An antibody Fv against an anti-sigma factor antagonist

The surface this antibody covers belongs to an anti-sigma factor antagonist from an Actinomycetes bacterium. It is mostly loop, with aromatic side chains set among serines and aspartates, and it extends onto one end of a helix. All structures and effects on binding described here come from computation, not experiment.

The target sequence, possibly a single domain of the protein: MNVPGTEPLSLTATRTDERTHLVTVVGDVDLATAARLAEYLDQFEDRNVVVDLSSVWFLDSSGIQALLAAHRRIERRGGVLTIRGATPIVQKVLRVTGLDQVLSLEGHD

The starting Fv: VH: EVQLQQSGAELVKPGASVKLSCKASGYIFRYDPFHWVKQRPGQGLEWIGLIIRYNGETYYNEKFKTRATLTVDKSSSTAYMQLSSLTSEDSAVYYCARQETRSPNALMDVWGTGTTVTVSS VL: QIVLTQSPALMAASPGEKVTITCSVSSSINTKHLHWYQQKSETSPKPWIYGASNLVSGVPIRFSGSGSGTSYSLTISSLEAEDAATYYCQQSSEFPFTFGGGTKLEIK

Predicted complex (target, then binder):
């Protein structure tokens, strides 16, 4: 049960240019939260999306599937999903699962 | 509220193994990693690795990966580090620390008291 | 791996003096991943400054932190005797986590 101000996942978005949104993810991406992330990313169809994971220290297989699904949906519509600033734990998860070869990755800004 | 109590000093011979413990009291969020840090006498701090209590996943500094093994006992809220093939260079204080991942900066905010390991012939 | 170089390694200063300790980072990192610890003799390190500039609760306001990218500093505006300690910077941007070599601050 969530307490106000301690949500397991917080999602915000800002437009950085005409075709690009920056989505900031704070919290854990797991079985309980991955669907919210996937649904949130769906609203940015036909756009480039940068997903900032710099505040995410836990990402499991359901989170991996949510990111992959978002990547494929965005790509089909001519956009690019880019992961920004993944924490060292998440970087390792992406490498072990091979998503570092599928997704666009960039470092911190 | 959260405290990390580490096991007592160890005196061991070269080539032996040692297993250090770090018991948490108070609440630890399930995804918060436990880190291990080495400090040789009069020297700086060196990160050994971390373990996530929830799923047992480990991440190691490659320097220590062949000799250090991190484990956790969920039922007792205790993290362990086993260090094998000890040499005099392993004589040090070993700290455990909890990283609070739900805070904005995910800081190693709680440190144990340290365990002194002395390797002598 | 990311190397943190602290300067100076050792310094002494008088009470009331301004003290600045630097931490140079071998590649640019986000400020949220740069932290400082204070360690007194025979005790464990204490978190002191997080995210480059934020004081841990209970740290005296005479301490401040600043910097970005590859250059960071910890400043004590007016040194007090209790500030004698070794200060370490640390990065959590990449594995392995790394610490600076430390700056031992002594009181004249």
């Amino acid at each position: 049960m969530n307490v106000p101000g301690t949500e397991p996942l917080s999602l915000t978005a800002t437009r950085t240019d005409e075709r690009t949104h920056l989505v900031t993810v704070v919290g854990d991406v797991d079985l309980a939260t991955a669907a919210r992330l996937a649904e949130y990313l769906d609203q940015f169809e036909d756009r480039n999306v940068v997903v900032d994971l710099s505040s995410v220290w836990f990402l499991d297989s359901s989170g991996i599937q949510a990111l992959l699904a978002a990547h494929r949906r965005i790509e089909r519509r001519g956009g690019v999903l880019t992961i920004r600033g993944a924490t060292p734990i998440v970087q390792k998860v992406l490498r072990v699962t091979g998503l570092d070869q599928v997704l666009s990755l960039e470092g911190h800004d | 509220e959260v405290q990390l109590q580490q096991s007592g000093a160890e005196l061991v011979k070269p080539g032996a193994s040692v297993k250090l413990s770090c018991k948490a009291s108070g609440y630890i969020f399930r995804y918060d990693p436990f880190h291990w840090v080495k400090q040789r006498p009069g020297q700086g701090l060196e990160w050994i690795g971390l373990i996530i209590r929830y799923n047992g996943e480990t991440y190691y500094n490659e320097k220590f990966k062949t000799r250090a093994t991190l484990t956790v006992d969920k039922s007792s809220s205790t993290a362990y580090m086993q260090l094998s093939s000890l040499t005099s260079e392993d004589s040090a204080v070993y700290y455990c620390a909890r990283q609070e991942t739900r805070s904005p900066n995910a800081l190693m905010d709680v440190w144990g008291t340290g365990t002194t390991v002395t390797v002598s012939s | 791996q990311i190397v943190l170089t602290q300067s100076p390694a050792l310094m002494a200063a008088s009470p009331g003096e301004k003290v600045t300790i630097t931490c140079s980072v071998s590649s640019s990192i986000n400020t949220k991943h740069l932290h400082w610890y204070q360690q007194k003799s025979e005790t464990s390190p204490k978190p002191w400054i997080y995210g480059a500039s934020n004081l841990v609760s209970g740290v005296p306001i005479r301490f401040s932190g600043s910097g970005s990218g590859t250059s960071y500093s910890l400043t004590i505006s007016s040194l007090e005797a209790e500030d004698a300690a070794t200060y370490y910077c640390q990065q959590s941007s990449e594995f392995p986590f790394t610490f600076g070599g430390g700056t031992k601050l002594e009181i004249k």

Residues are numbered sequentially along each chain, and those of the binder are labelled heavy or light. At the start, heavy CDR-H3 and light F97 gather around target W57, heavy CDR-H1 faces target D28, D30 and F58, and light CDR-L1 meets target S54, S55 and H108. Heavy CDR-H2 and light CDR-L3 cover the helix at target P88, I89 and K92. Each step mutates the best design so far.

With heavy Y59->R, in CDR-H2, the binder is predicted to grip the target far worse. The tyrosine lies against target I89 and K92, whereas the arginine variant cannot be placed on the target with confidence. Trading a flat ring for a positive charge beside a lysine is a plausible cause. The tyrosine stays.

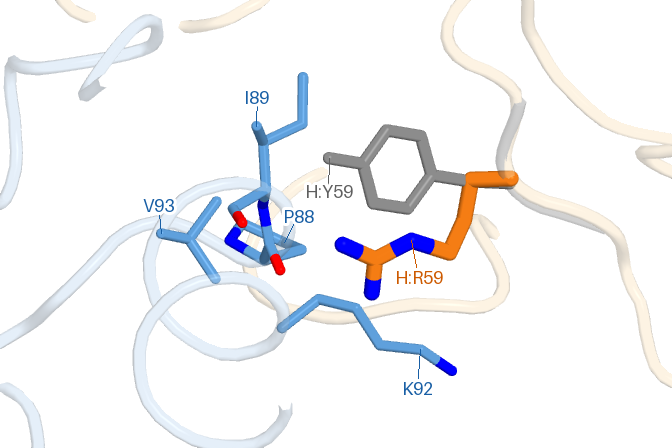
Heavy Y59->R, overlaid on the earlier pose near target P88, I89, K92 and V93, with the old side chain gray, the new one orange and target residues blue. Only one of the repeated predictions is pictured each time, with dashes for its possible hydrogen bonds; some don't hold up in repeat predictions, and the text doesn't count them.

The light S92->M variant, altered in CDR-L3, is predicted to associate more readily than the starting design. Serine only grazes target W57 and P88, while methionine reaches the tryptophan and rests against it. Nearby, light H33 gains a hydrogen bond to the backbone of target S54, and light F97 meets target P88. A flexible, nonpolar chain probably fills space beside the indole ring, and the mutation is kept.

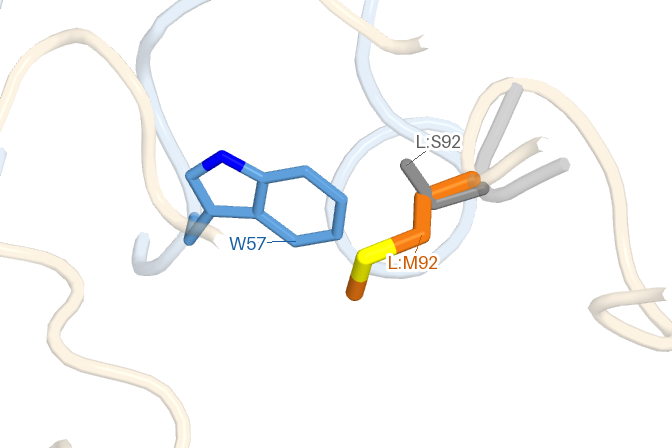
Light S92->M beside target W57.

If heavy A106->T and light K32->N are tested together, they are expected to come out ahead of the best design so far. The threonine, in CDR-H3, retains alanine's contact with target W57. The asparagine, in CDR-L1, still hydrogen bonds to target S54 but gives up lysine's bond to target S55. Heavy T101 and light N30 gain hydrogen bonds to target D28 and the backbone of target G107, which suggests that the loops settle better. Neither mutation can be credited alone, and both are carried forward.

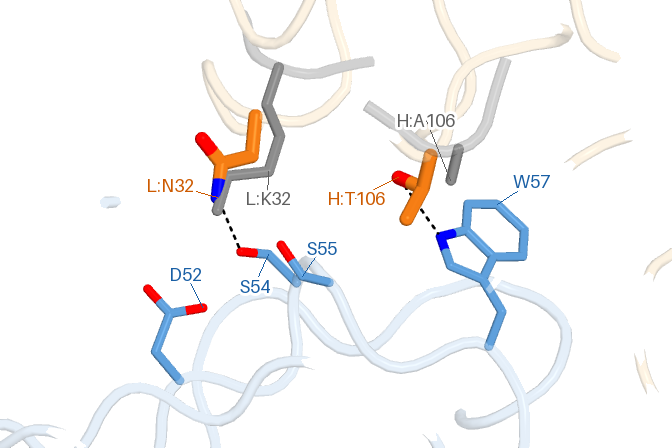
Light K32->N and heavy A106->T with target D52, S54, S55 and W57.

With heavy Y31->K, P33->L and P104->G, the predicted grip is about the same. In CDR-H1, lysine replaces tyrosine's hydrogen bond to target D30 with a salt bridge and still touches target F58, but heavy R30 loses its own bridge to that aspartate. Leucine newly reaches target I89, while glycine in CDR-H3 largely releases target V26. Gains and losses may cancel, and none of the mutations is kept.

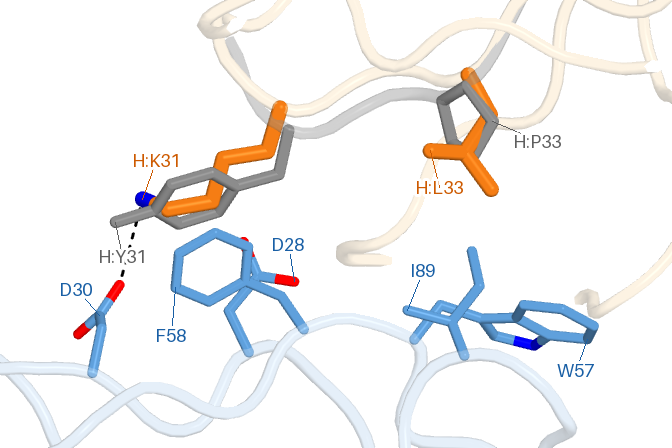
Heavy Y31->K and P33->L with target D28, D30, W57, F58 and I89.

The variant carrying heavy Q99->R and light S28->N is predicted to associate less readily than the best design so far. Arginine touches target W57 as glutamine does, but heavy T101 and T106 lose contact with the ring, perhaps crowded by the longer, charged chain. The asparagine in CDR-L1 makes fuller contact with target H108. The pair is dropped, its separate effects unknown.

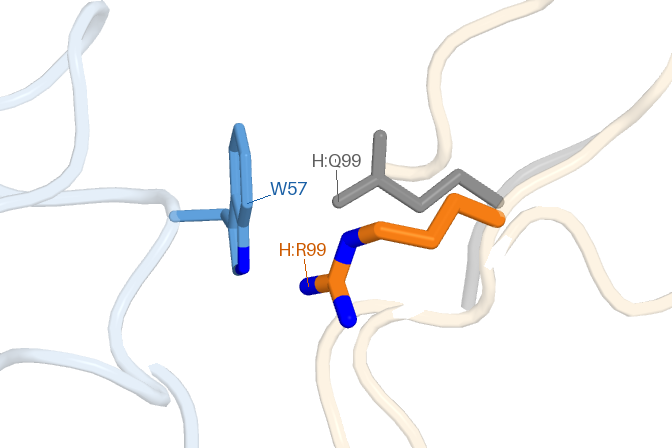
Heavy Q99->R beside target W57.

Tested together, heavy S103->T, heavy T106->M and light V56->A are expected to fall far behind. Methionine spreads over target S55, W57 and T87, yet the hydrogen bonds from heavy T101 and light N30 disappear. Heavy position 103 loses its faint touch on target V26, and light position 56, in CDR-L2, makes no steady contact either way. The methionine may be too bulky here, though this step does not isolate it. All are discarded.

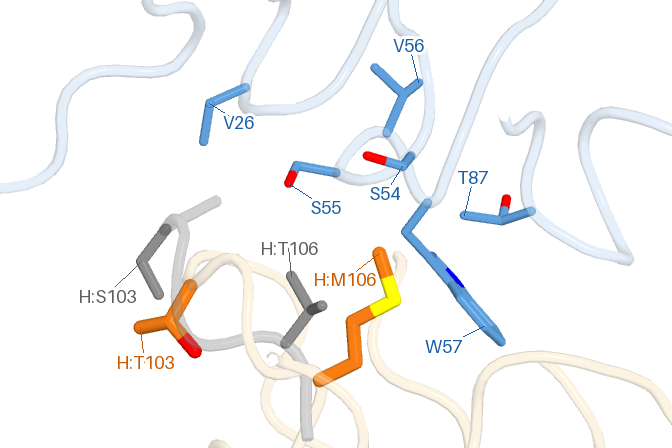
Heavy T106->M and S103->T with target V26, S54, S55, V56, W57 and T87.

With heavy E57->L, in CDR-H2, the modelled grip is worse. Glutamate forms a salt bridge with target K92, and leucine finds no lasting partner. New contacts from heavy R102 to the backbone of target T6 and from light F95 to target K92 apparently do not make up for the lost charge pair. The glutamate stays.

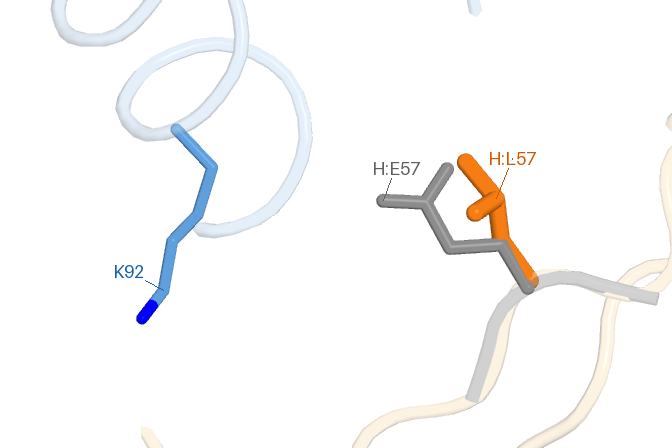
Heavy E57->L near target K92.

The heavy Y59->L and S103->T variant is predicted to associate far less readily. Leucine keeps target I89 and picks up P88, but no longer reaches K92. In CDR-H3, the new threonine makes no steady contact, heavy T101 loses its bond to target D28, and heavy T106 leaves target W57. Nonpolar character alone may not substitute for tyrosine's length and flat face. The pair is set aside.

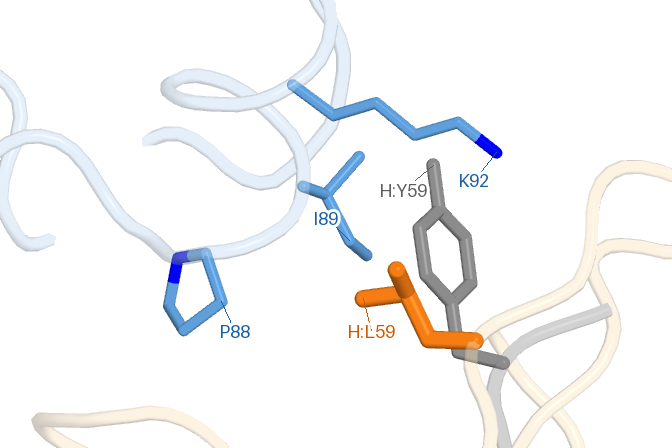
Heavy Y59->L with target P88, I89 and K92.

If light N30->D and N32->D are tested, the computed expectation is that they come out far behind. These CDR-L1 asparagines hydrogen bond to the backbone of target G107 and to target S54, whereas the aspartates merely brush S54. Light T31 also loses its bond to target D109. Aspartate lacks the amide's hydrogen bond donor, and added negative charge is probably unwelcome near the target's acidic tail. Both asparagines remain.

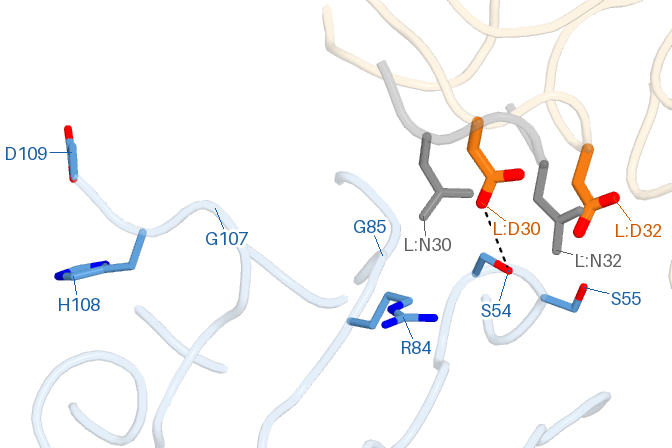
Light N30->D and N32->D with target S54, S55, R84, G85, G107, H108 and D109.

With light A52->T, the binder is predicted to hold the target about as well as before. Neither residue makes steady contact from this CDR-L2 position, so little change is unsurprising. Heavy Y54 slips off target F58 at no apparent cost. The alanine is retained.

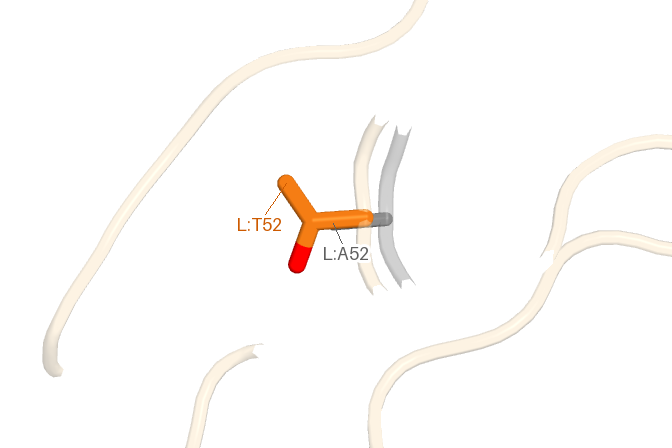
Light A52->T, with no target residue close enough to be drawn.

The light E94->V and F95->Y variant, altered in CDR-L3, is predicted to associate far less readily. Valine loses glutamate's slight contact with target P88, and tyrosine keeps P88 but loses phenylalanine's contact with target I89. A hydroxyl may fit poorly against this nonpolar end of the helix, although the valine could share the blame. Neither is adopted.

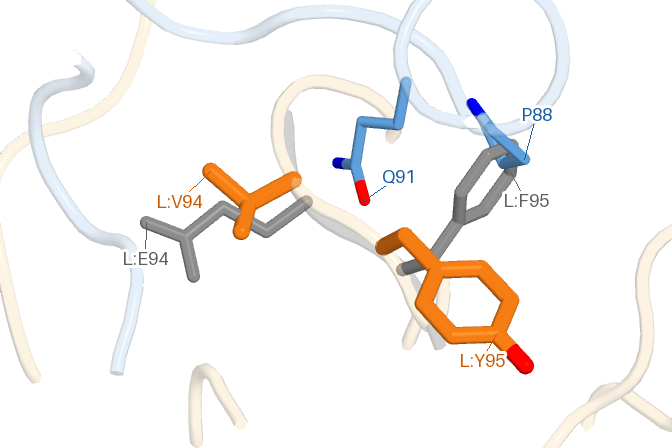
Light F95->Y and E94->V near target P88 and Q91, with the old binder overlaid on the new pose.

Tested alone, heavy Y59->T is expected to finish far behind the best design so far. The short side chain leaves target I89 and scarcely reaches K92, and heavy L50 loses I89 as well. Together with the arginine and leucine variants, this suggests that the position needs a broad ring spanning both helix residues. Tyrosine stays again.

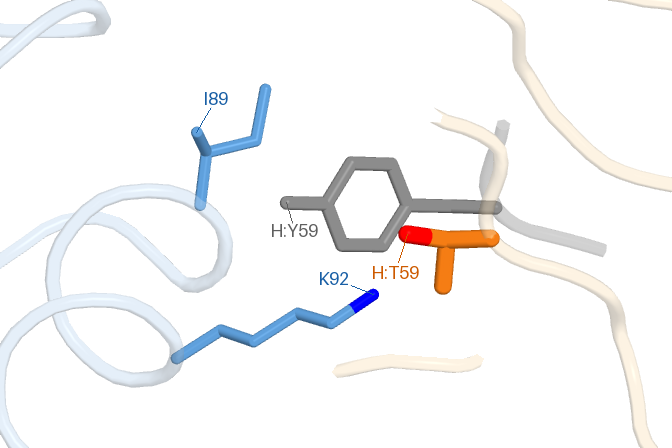
Heavy Y59->T with target I89 and K92.

With heavy S103->T by itself, the predicted grip is about the same, and the mutation is not kept. Both residues just skim target V26, and light N30 lets go of target G107 and D109 without evident penalty. The large losses in the earlier steps containing this threonine therefore probably come from its companions, which in one case means heavy Y59->L alone.

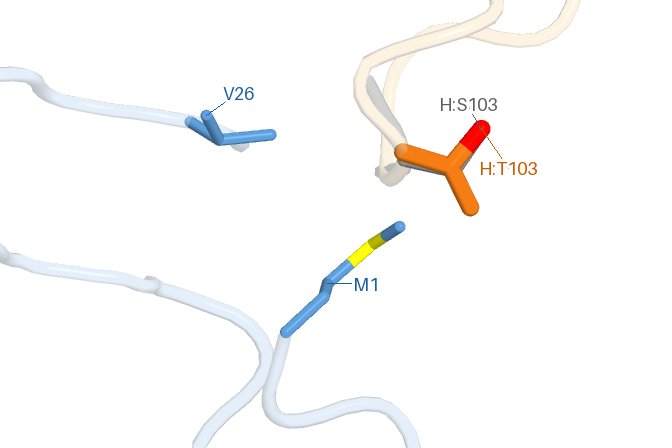
Heavy S103->T near target M1 and V26.

The heavy F29->E, Y31->F and P104->L variant is predicted to associate far less readily. Phenylalanine at heavy position 31 still lies against target D28 and F58 but cannot hydrogen bond to D30. The glutamate makes no steady contact and brings negative charge toward those aspartates. Leucine touches target V26 as proline does, but may loosen CDR-H3. Any of these could contribute, and all are dropped.

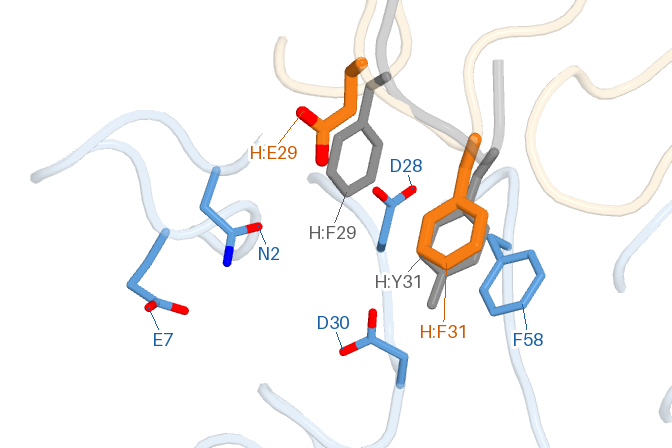
Heavy Y31->F and F29->E with target N2, E7, D28, D30 and F58.

If heavy I52->V is tested, it is expected to come out level with the best design so far. Both side chains sit in CDR-H2 at the fringe of target I89, so removing a carbon seems to matter little. The isoleucine remains.

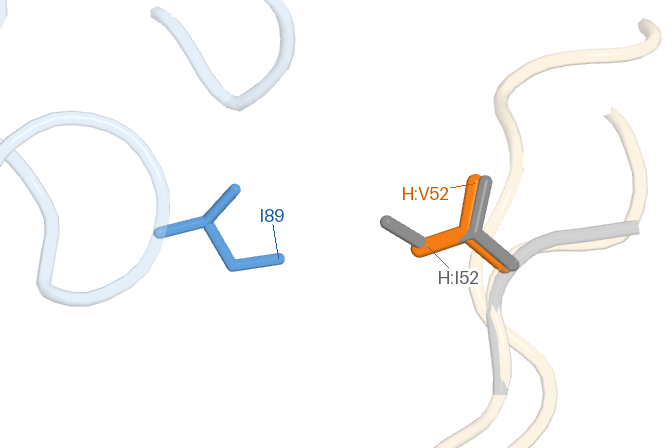
Heavy I52->V near target I89.

With light S93->F, in CDR-L3, the computed grip is worse. Serine lies loosely by target P88 and Q91, while the ring instead meets target G107 and H108. Hydrogen bonds from light T31 to target D109 and from heavy T101 to target D28 are lost, as is the contact of light H33 with target T87. The added bulk seems to disturb more than it gains, and serine stays.

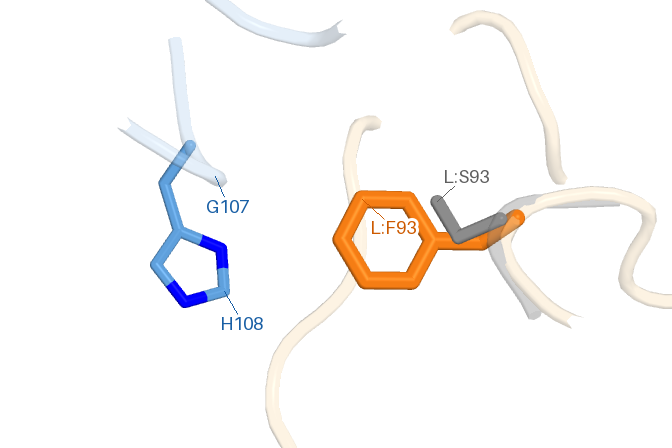
Light S93->F with target G107 and H108.

The variant combining heavy P33->L, heavy S103->T and light F97->L is predicted to associate more readily, and it is kept. The heavy leucine reaches target W57, which proline does not, while the light leucine withdraws from W57 and only grazes P88. The threonine stays peripheral, near target V26 and S55, and the backbone of light S93 gains a hydrogen bond to target Q91. Since the threonine changes little alone, and heavy L33 meets target I89 instead when light F97 is present, the leucines may work together to reshape the space around the tryptophan. No variant separates them.

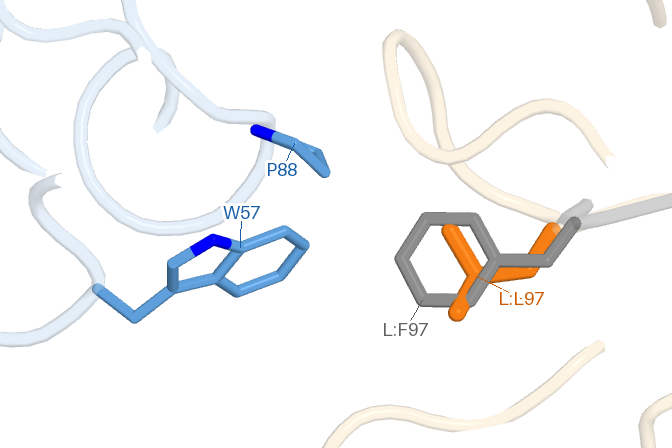
Light F97->L with target W57 and P88.

This is the best design overall, with a confidently modelled interface and predicted binding far better than at the start. It carries heavy P33->L, S103->T and A106->T, and light K32->N, S92->M and F97->L.

The final Fv: VH: EVQLQQSGAELVKPGASVKLSCKASGYIFRYDLFHWVKQRPGQGLEWIGLIIRYNGETYYNEKFKTRATLTVDKSSSTAYMQLSSLTSEDSAVYYCARQETRTPNTLMDVWGTGTTVTVSS VL: QIVLTQSPALMAASPGEKVTITCSVSSSINTNHLHWYQQKSETSPKPWIYGASNLVSGVPIRFSGSGSGTSYSLTISSLEAEDAATYYCQQMSEFPLTFGGGTKLEIK

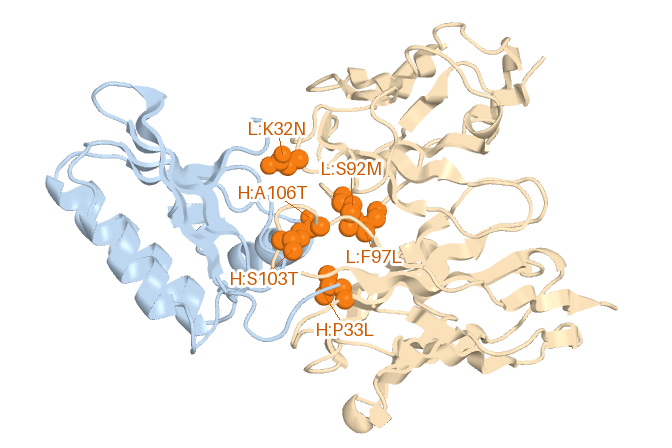
The final complex, with the target pale blue, the binder pale orange and side chains that differ from the start as orange spheres.

The predictions favor enclosing target W57 with medium-sized, uncharged side chains: heavy L33, Q99 and T106, and light M92. On the helix they favor aromatic rings, with heavy Y59 across target I89 and K92 and light F95 on target P88 and I89. An acid at heavy position 57 is also preferred to leucine, although its salt bridge to target K92 is not evident in the final model.

Around target D28 and D30, the predictions favor hydrogen bond donors and positive charge, supplied by heavy Y31, T101 and R102. Along target S54 and the tail, they favor neutral polar residues at light positions 30 to 33. They count against replacing heavy Y59 or placing a large ring at light position 93 and, less certainly because the mutations come in groups, against acids in either first CDR or long side chains at heavy positions 99 and 106. Conservative changes at the rim make little predicted difference.